# Reading a nanobody's interface with a cupin domain

The surface this binder covers belongs to a cupin type-2 domain-containing protein. It is a patch of strands rich in valine, bordered by loops that carry polar side chains, a proline and a methionine. The binder is a 117-residue nanobody (VHH).

Target sequence: MPETNRGDYVQLDEKSQRRVLTYGDRLMLVEFRFKKGGVGQPHKHEEHEQAGYVAQGSFELVLGSEKKIVGQGDIYYAPKNTMHGVVALEDDSVIIDSFTPIRTDFL

Starting nanobody: QVQLAESGGGLVQPGGSLRLSCSASGGLDDLFNMGWYRQAPGKQRELVASIIFWADDVTNYADSVKGRFTISRDNVEKRVYLEMNNLKPEDTAVYYCNAIVGNDEYWGQGTQVTVSS

Co-folded model of the target and the binder:
């Protein structure tokens, strides 16, 4: 299968990894994979919007001032300057995040 | 208004230990996590350790400090500690306390840790 602009897996820590799936001029799609207890450290982006889709597993999610559990098929949207973070609740938990503008720090 | 106060930095020889403390005060109703970042001269600030209150106090560590540093909290007070053992020269940096309260992020003023012979 041809894969345009796909990156390699980057091990972020013992419990998490990411891979750029594709990107163009303004859009980027990134896979994040977690073991149970893996942490997507809460943070916010001044320059990027981010939409996420839970492809597998489940997470505790903080988004802005909201905390909730999200599972397979759920989505979330982080506008610019919106705090977001996750903790994986089970092994093989996967988020697909889209970004605009692209995350050049992932390249 | 949230305020963070760090203490415990200083000069220590390689192999030594320090304990950093950070207390949070002010409007803390949605205190999601606290942690420690560090910044060495000429380098970007990096996460050292965090404790995630909204996820049953899950801890998160930078690979470079695992097994040597331990983050913990006081259950009664909004205070976190960083126990730093087997310190190395590359641990030399300004250490910043960090807290996330709702949609906002807060930083302390920083405390210098210097590891030198």
């Amino acid at each position: 299968m041809p894969e345009t602009n796909r990156g390699d897996y980057v091990q972020l820590d013992e419990k998490s990894q990411r891979r750029v799936l594709t990107y163009g001029d303004r859009l980027m799609l990134v896979e994040f994979r977690f073991k149970k207890g893996g942490v997507g450290q809460p943070h916010k982006h001044e320059e990027h919007e981010q939409a996420g889709y839970v492809a597998q597993g489940s997470f505790e999610l903080v988004l802005g001032s909201e905390k909730k559990i999200v599972g397979q098929g759920d989505i979330y949207y982080a506008p610019k300057n919106t705090m977001h973070g996750v903790v994986a609740l089970e092994d093989d938990s996967v988020i697909i995040d889209s970004f605009t503008p692209i995350r050049t720090d992932f390249l | 208004q949230v305020q963070l106060a760090e203490s415990g930095g200083g000069l220590v020889q390689p192999g030594g230990s320090l304990r950093l403390s950070c207390s949070a005060s002010g409007g803390l109703d949605d205190l999601f996590n606290m942690g420690w970042y560090r910044q060495a001269p000429g380098k970007q600030r990096e996460l050292v350790a965090s404790i995630i209150f909204w996820a049953d106090d899950v801890t998160n560590y930078a690979d470079s400090v695992k097994g040597r540093f331990t983050i913990s909290r006081d259950n009664v007070e909004k205070r976190v500690y960083l126990e730093m053992n087997n310190l190395k020269p590359e641990d030399t940096a300004v250490y910043y306390c960090n807290a996330i309260v709702g949609n906002d992020e807060y930083w302390g003023q920083g405390t210098q840790v210097t590891v030198s012979s």

Every structure and binding effect here comes from computation, not laboratory measurement. Numbering runs sequentially along each chain, without an antibody scheme. Each step edits the nanobody and is compared with the baseline, the best design so far.

## 1. Trp54Phe/Val58Thr

Q: In CDR2, Trp54 covers target Pro42, Glu60, Leu61, Val62, Lys67 and Gly85 through Val87, while Val58 grazes Gly37, Val39 and Val87. Does Trp54Phe/Val58Thr enhance predicted affinity?

A: Yes, and both edits enter the baseline. Phe54 keeps target Pro42, Glu60, Val62, Lys67 and Val87, Thr58 settles against Val87, and binder Asn60 gains a hydrogen bond to target Gln41. The smaller ring may fit more comfortably, though either edit could be responsible.

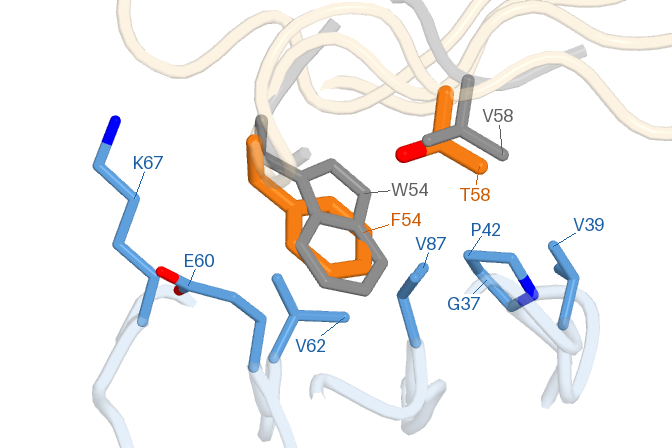
Trp54Phe/Val58Thr near target Pro42, Val62 and Val87, with old side chains gray, new ones orange and target residues blue. Only one of the repeated predictions is pictured each time, with dashes for its possible hydrogen bonds; only those that persist from model to model count as bonds in the text.

## 2. Phe54Lys/Asn103Leu

Q: Phe54 lies across target Val62, Val87 and their neighbors. Asn103, in CDR3, touches target Gly64 and hydrogen-bonds to Lys44 through its own backbone and to the backbones of Asn81 and Met83. Is Phe54Lys/Asn103Leu positive, negative or null for predicted affinity?

A: Strongly negative, with no reliable pose. A charge among valines and the loss of a hydrogen-bonding amide are both plausible causes.

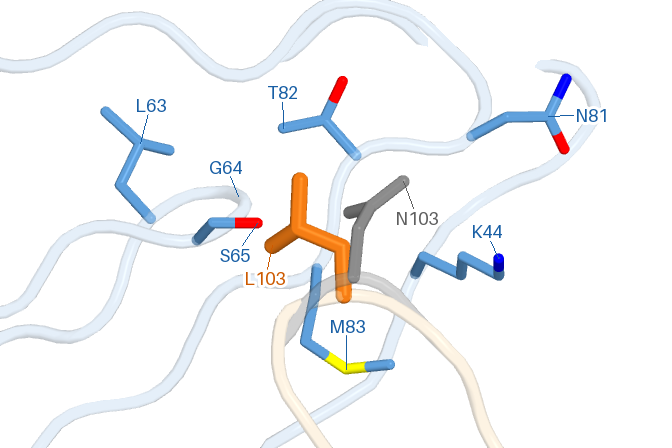
Asn103Leu, laid onto the earlier design's pose, near target Lys44, Asn81 and Met83.

## 3. Asn103Ala

Q: Asn103 ties CDR3 to target Lys44, Asn81 and Met83. Does Asn103Ala alone help or hurt?

A: It hurts predicted binding badly, and the binder cannot be placed confidently. Alanine keeps the backbone but lacks the amide, so the side chain's hydrogen bonds probably anchor this loop.

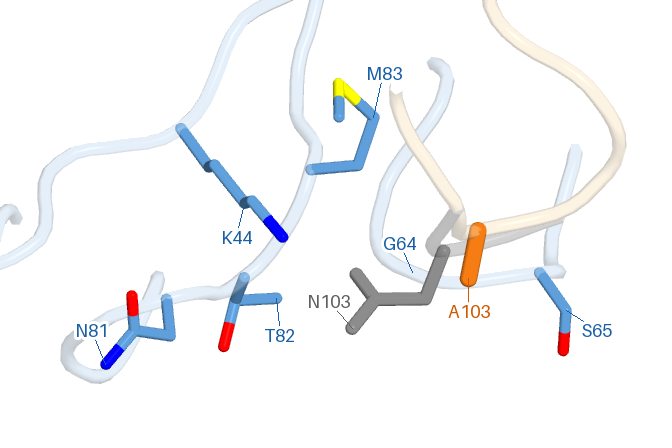
Asn103Ala near target Lys44, Asn81 and Met83.

## 4. Ile52Val/Glu105Gly

Q: Ile52 in CDR2 rests on target Val39 and Val87, and Glu105 in CDR3 brushes Met83. Is Ile52Val/Glu105Gly predicted to bind worse than the baseline?

A: Yes, far worse, and its pose is uncertain. Valine may leave a hydrophobic gap, or glycine may loosen CDR3.

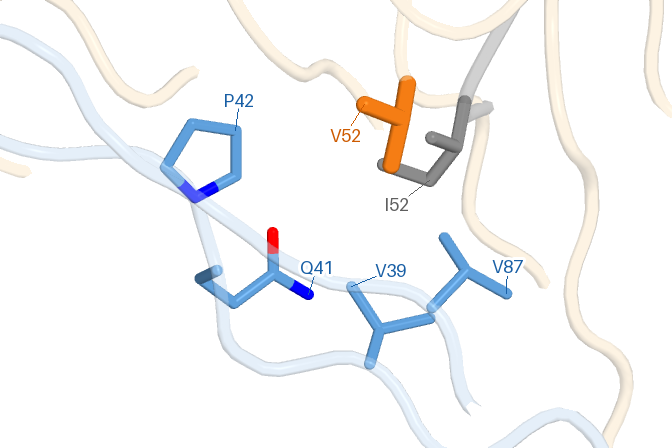
Ile52Val near target Val39, Pro42 and Val87.

## 5. Asn33Gly

Q: Asn33 in CDR1 only skims target Gln41 and Pro42. Would you classify Asn33Gly as affinity-enhancing, affinity-reducing or neutral?

A: About neutral in the prediction, so the baseline stays. Gly33 makes no lasting contact. Binder Ile52 trades target Val39 and Val87 for Pro42, and binder Phe53 gains a backbone hydrogen bond to target Lys67. The asparagine seems to contribute little.

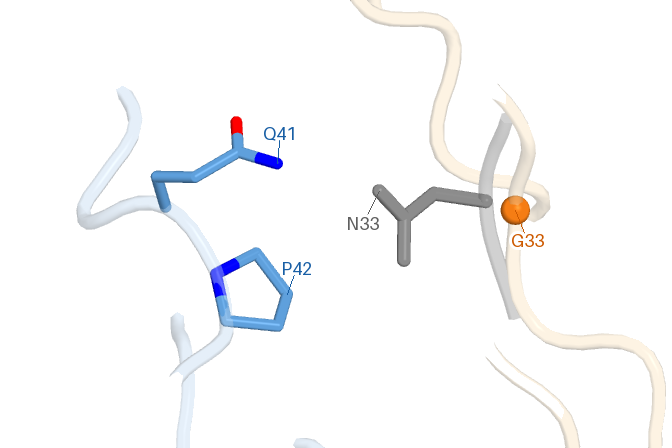
Asn33Gly near target Gln41 and Pro42.

## 6. Ala55Tyr/Gly102Tyr

Q: Ala55 in CDR2 sits against target Glu60 and Val87, while Gly102 in CDR3 lightly touches Gly64, Ser65 and Met83. Does Ala55Tyr/Gly102Tyr enhance predicted affinity?

A: No, it diminishes it sharply, leaving no dependable pose. Large rings replace the smallest residues, and either site may lack the room.

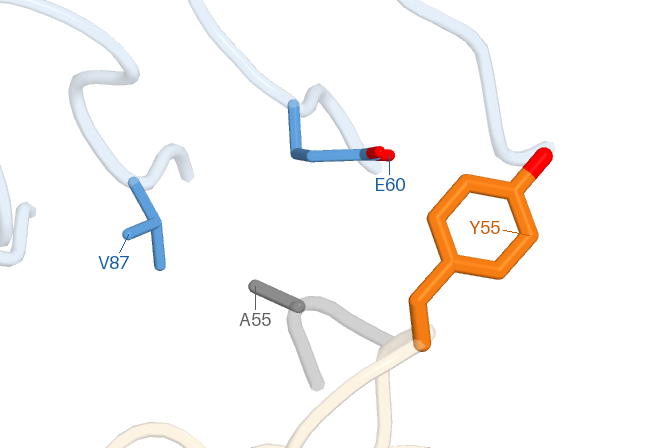
Ala55Tyr, laid onto the earlier design's pose, near target Glu60 and Val87.

## 7. Phe32Trp/Asp104Glu

Q: Phe32 in CDR1 leans on target Val62 and Ser65, and Asp104 in CDR3 hardly reaches Met83. Is Phe32Trp/Asp104Glu positive, negative or null for predicted affinity?

A: Positive, and both edits join the baseline. Trp32 adds contact with target Lys67 and a hydrogen bond to the Gly64 backbone, while Glu104 forms a salt bridge with target Lys44. The broader ring and the longer acid could each help.

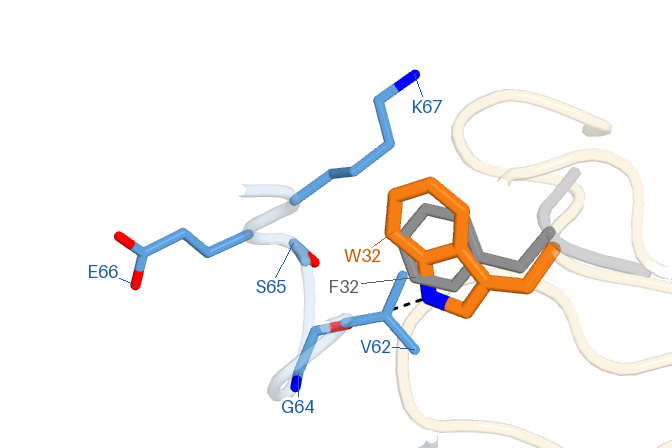
Phe32Trp near target Val62, Gly64, Ser65 and Lys67.

## 8. Phe54Gln

Q: Phe54 now contacts target Glu60, Val62, Lys67, Val86 and Val87. Does Phe54Gln help or hurt?

A: It hurts greatly in the prediction, and no convincing pose emerges. A flexible polar side chain probably cannot cover these valines as a flat, nonpolar ring does.

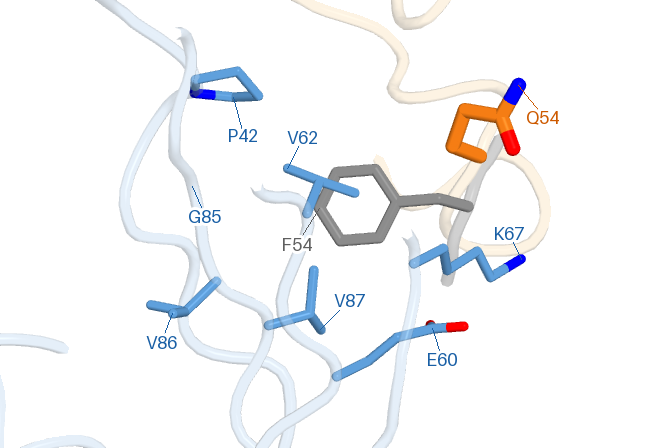
Phe54Gln near target Val62, Val86 and Val87.

## 9. Trp32Tyr/Gly102Phe

Q: Trp32 touches target Val62, Ser65 and Lys67 and bonds to the Gly64 backbone. Gly102 grazes target Gly64, Ser65 and Met83. Is Trp32Tyr/Gly102Phe predicted to bind worse?

A: Yes, much worse. Tyr32 keeps the hydrogen bond but exchanges target Ser65 for Met83, and Phe102 presses against Gly64 and Ser65. These contacts do not explain the drop. As in step 6, a ring at 102 is suspect but not isolated.

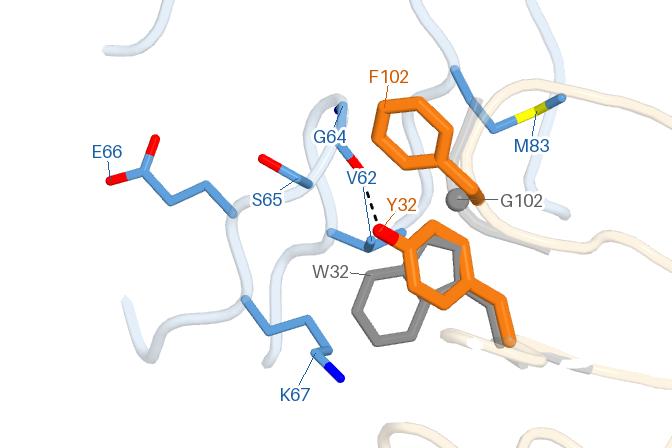
Trp32Tyr/Gly102Phe near target Val62, Gly64, Ser65 and Met83.

## 10. Ser50Gly/Phe54Tyr

Q: Ser50 in CDR2 hydrogen-bonds to target Gln41, and Phe54 covers Val62, Val86 and Val87. Is Ser50Gly/Phe54Tyr affinity-enhancing, affinity-reducing or neutral?

A: Strongly affinity-reducing, as modelled. Gly50 loses its bond, although binder Asn33 forms one to target Gln41. Tyr54 keeps most of the ring's contacts and bonds to the target's Val86 backbone. Removing one hydroxyl or burying another may cost more than the new bonds repay.

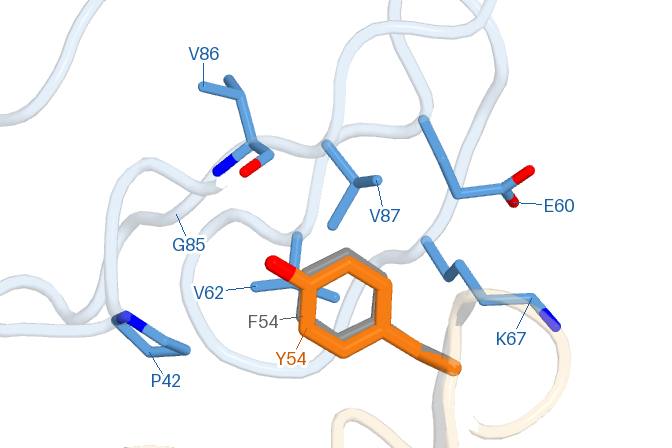
Phe54Tyr near target Val62, Val86 and Val87.

## 11. Ile52Leu

Q: Ile52 contacts target Val39 and Val87. Does Ile52Leu enhance predicted affinity?

A: Yes, and it becomes the baseline. Leu52 keeps both valines and also reaches target Pro42, while binder Asn103 regains contact with target Gly64. Leucine has the same volume but branches farther from the backbone, which probably suits this hydrophobic patch.

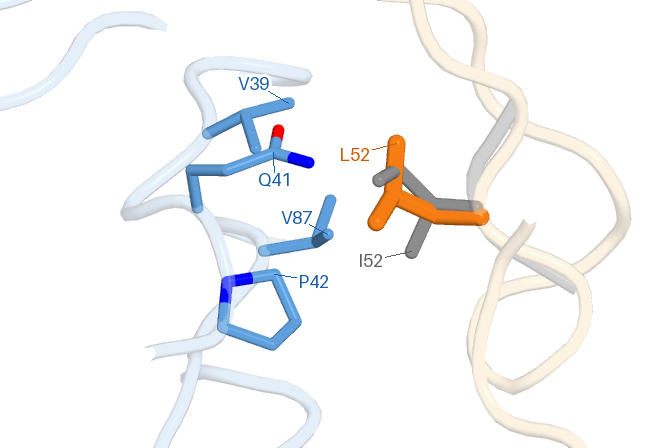
Ile52Leu near target Val39, Pro42 and Val87.

## 12. Asn33Leu/Asn103Thr

Q: Asn33 brushes target Gln41 and Pro42, while Asn103 bonds to Lys44, Asn81 and Met83. Is Asn33Leu/Asn103Thr positive, negative or null for predicted affinity?

A: Very negative, without a trustworthy pose. Threonine is polar but probably cannot reproduce the amide's bonds, which fits step 3. Leu33 may share the blame.

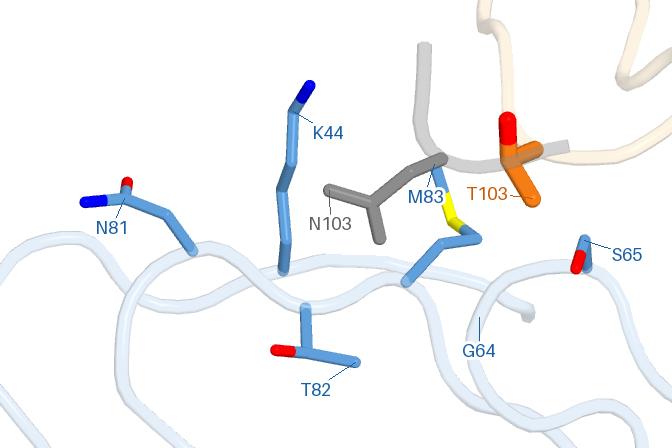
Asn103Thr near target Lys44, Asn81 and Met83.

## 13. Asp30Ser/Trp32Thr

Q: Asp30 in CDR1 grazes target Ser65. Trp32 spans target Val62 and Ser65 through Lys67 and bonds to Gly64. Does Asp30Ser/Trp32Thr help or hurt?

A: It hurts predicted binding. Ser30 gains a hydrogen bond to target Ser65, but Thr32 retains only Val62, and binder Asn103 loses its bond to target Asn81. The new bond likely cannot replace the ring's coverage.

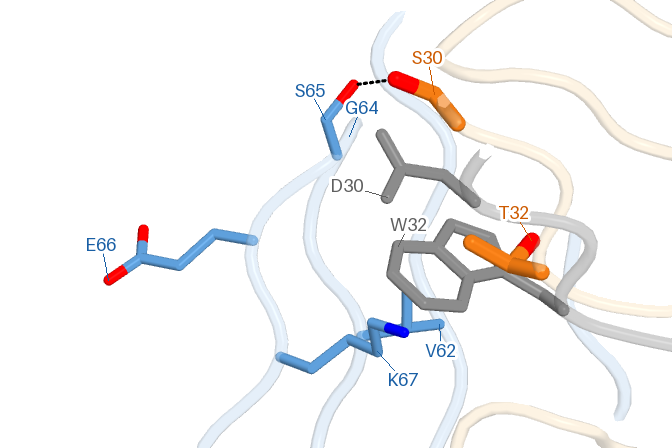
Asp30Ser/Trp32Thr near target Val62, Gly64, Ser65 and Lys67.

## 14. Ala55Pro

Q: Ala55 nestles against target Glu60 and Val87. Is Ala55Pro predicted to bind worse?

A: Yes, it is worse. Pro55 keeps target Val87 but swaps Glu60 for Leu89. Proline restricts the backbone and removes its NH, which may disturb the loop beside binder Phe54.

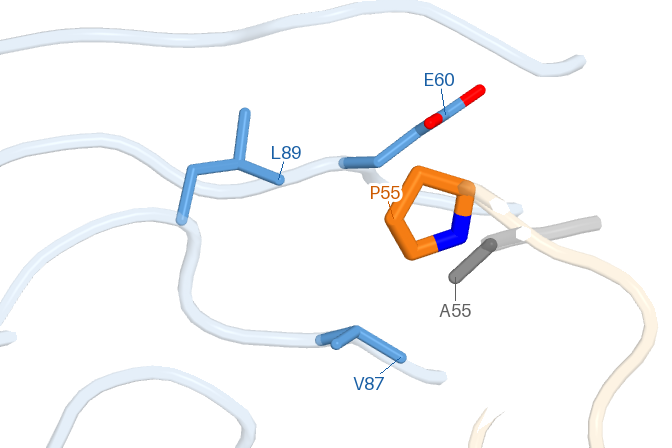
Ala55Pro near target Glu60, Val87 and Leu89.

## 15. Asp57Gly/Thr58Val

Q: In CDR2, Asp57 has no persistent target contact, and Thr58 touches target Val87. Is Asp57Gly/Thr58Val affinity-enhancing, affinity-reducing or neutral?

A: Affinity-reducing, by prediction. Gly57 stays clear of the target, Val58 shifts to target Val39, and binder Ser50 loses its bond to target Gln41. Either edit may alter how CDR2 sits.

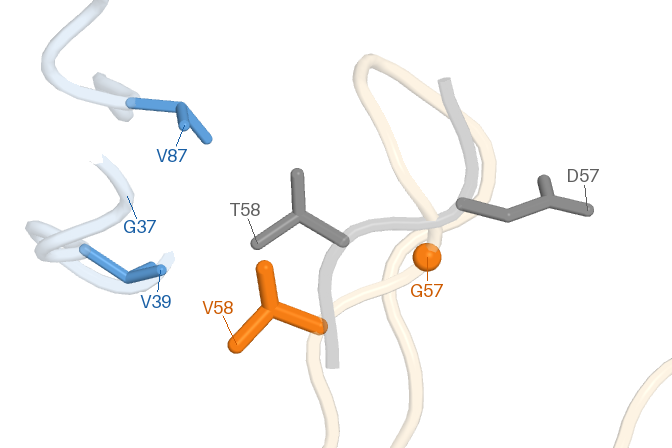
Asp57Gly/Thr58Val near target Gly37, Val39 and Val87.

## 16. Phe54Trp/Asn103Asp

Q: Phe54 covers target Pro42, Glu60, Val62, Val86 and Val87, and its backbone bonds to Lys67. Asn103 touches target Gly64 and bonds to Lys44, Asn81 and Met83. Does Phe54Trp/Asn103Asp enhance predicted affinity?

A: No, it is greatly diminished. Trp54 adds target Leu61 and Gly85 but loses the Lys67 bond, while Asp103 loses Gly64 and the Asn81 bond. Aspartate's side chain cannot donate a hydrogen bond, a plausible cause, though the larger ring may contribute.

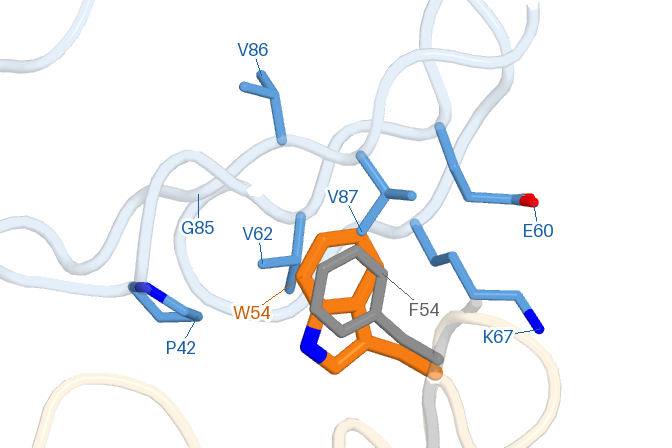
Phe54Trp near target Pro42, Val62, Lys67 and Val87.

## 17. Asn33Gly/Leu52Ile

Q: Asn33 skims target Gln41 and Pro42, and Leu52 contacts Val39, Pro42 and Val87. Is Asn33Gly/Leu52Ile positive, negative or null for predicted affinity?

A: Negative. Gly33 has no stable contact, Ile52 loses target Pro42, and binder Asn60 loses its bond to target Gln41. Since Asn33Gly was neutral in step 5, undoing step 11 is the likelier cause.

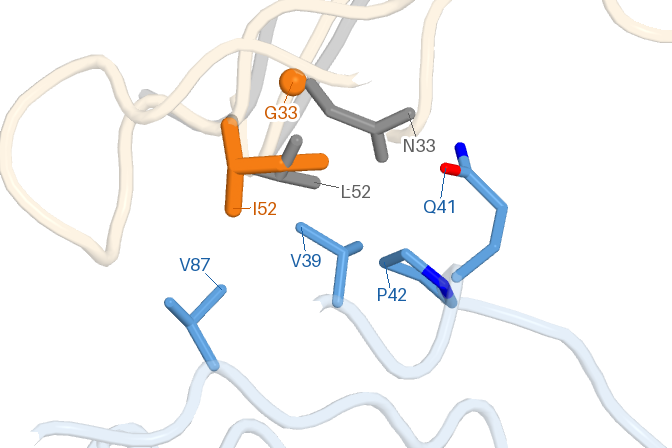
Asn33Gly/Leu52Ile near target Val39, Gln41, Pro42 and Val87.

## 18. Asn33Gln

Q: Asn33 is in faint contact with target Gln41 and Pro42. Does Asn33Gln help or hurt?

A: It hurts, in the prediction. Gln33 touches the same residues just as lightly, but binder Ser50, Ala55 and Thr58 lose target Gln41, Glu60 and Val87, respectively. The longer side chain may nudge CDR2 aside.

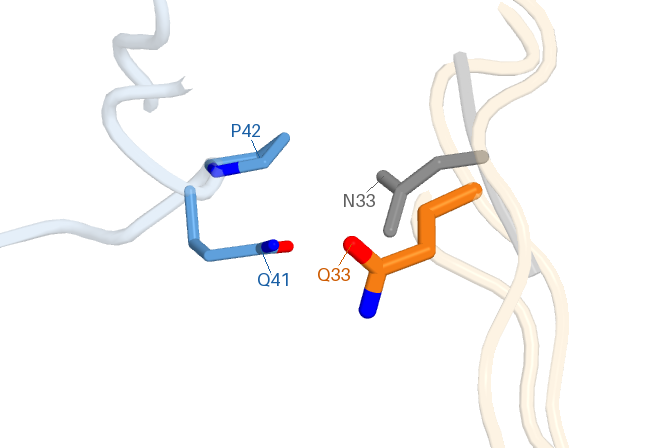
Asn33Gln near target Gln41 and Pro42.

## 19. Ser50Tyr

Q: Ser50 hydrogen-bonds to target Gln41. Is Ser50Tyr predicted to bind worse?

A: Yes, far worse. Tyr50 lies against target Val39 and Gln41 without that bond, although binder Tyr37 now bonds to Gln41. Binder Leu52, Ala55 and Thr58 all lose contacts, suggesting that the bulky ring displaces CDR2.

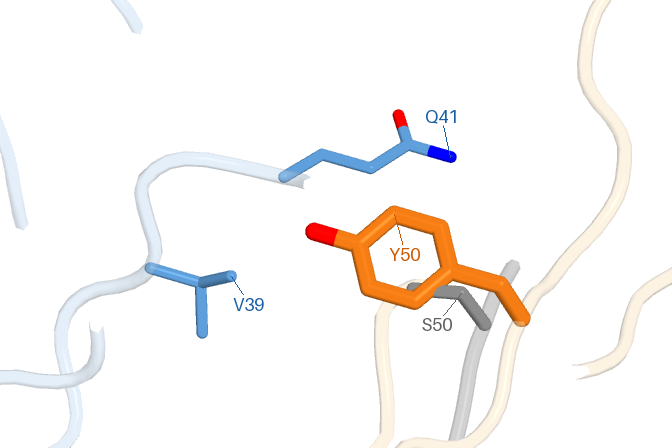
Ser50Tyr near target Val39 and Gln41.

## What this target wants

The best design comes from step 11 and carries Phe32Trp/Ile52Leu/Trp54Phe/Val58Thr/Asp104Glu. It is predicted to bind far better than the starting nanobody, with a confidently modelled interface.

Final nanobody: QVQLAESGGGLVQPGGSLRLSCSASGGLDDLWNMGWYRQAPGKQRELVASILFFADDTTNYADSVKGRFTISRDNVEKRVYLEMNNLKPEDTAVYYCNAIVGNEEYWGQGTQVTVSS

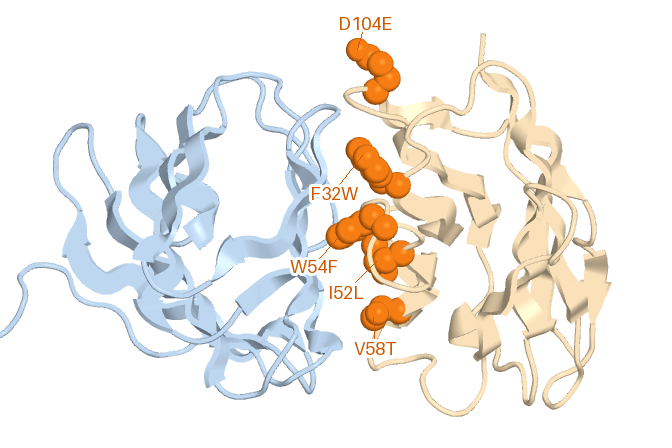
The whole final complex, with the target pale blue, the binder pale orange and side chains that differ from the start as orange spheres.

The predictions favor well-fitted hydrophobic side chains over the target's valines and Pro42: phenylalanine at binder position 54 and leucine at 52, with Ala55 and Thr58 alongside. Tryptophan at 32 covers target Val62 and the adjoining loop.

Around that core, they favor precise polar contacts. Binder Asn103 bonds to the target backbone at Asn81 and Met83, and every variant replacing it fares far worse. Binder Glu104 pairs with target Lys44, and Ser50 bonds to target Gln41. Positions left unedited complete the interface: binder Leu47 and Asn60 meet target Gln41, Ile100 touches target Pro42 and Met83, and binder Lys66 pairs with target Glu14.

The predictions argue against glutamine at binder position 54 or 33, tyrosine at 50 and proline at 55. Less firmly, because these edits come in pairs, they discourage lysine or tyrosine at 54, rings at 55 or 102, and smaller residues at 32, 50 or 52. A new contact is often not enough when it disturbs those already in place.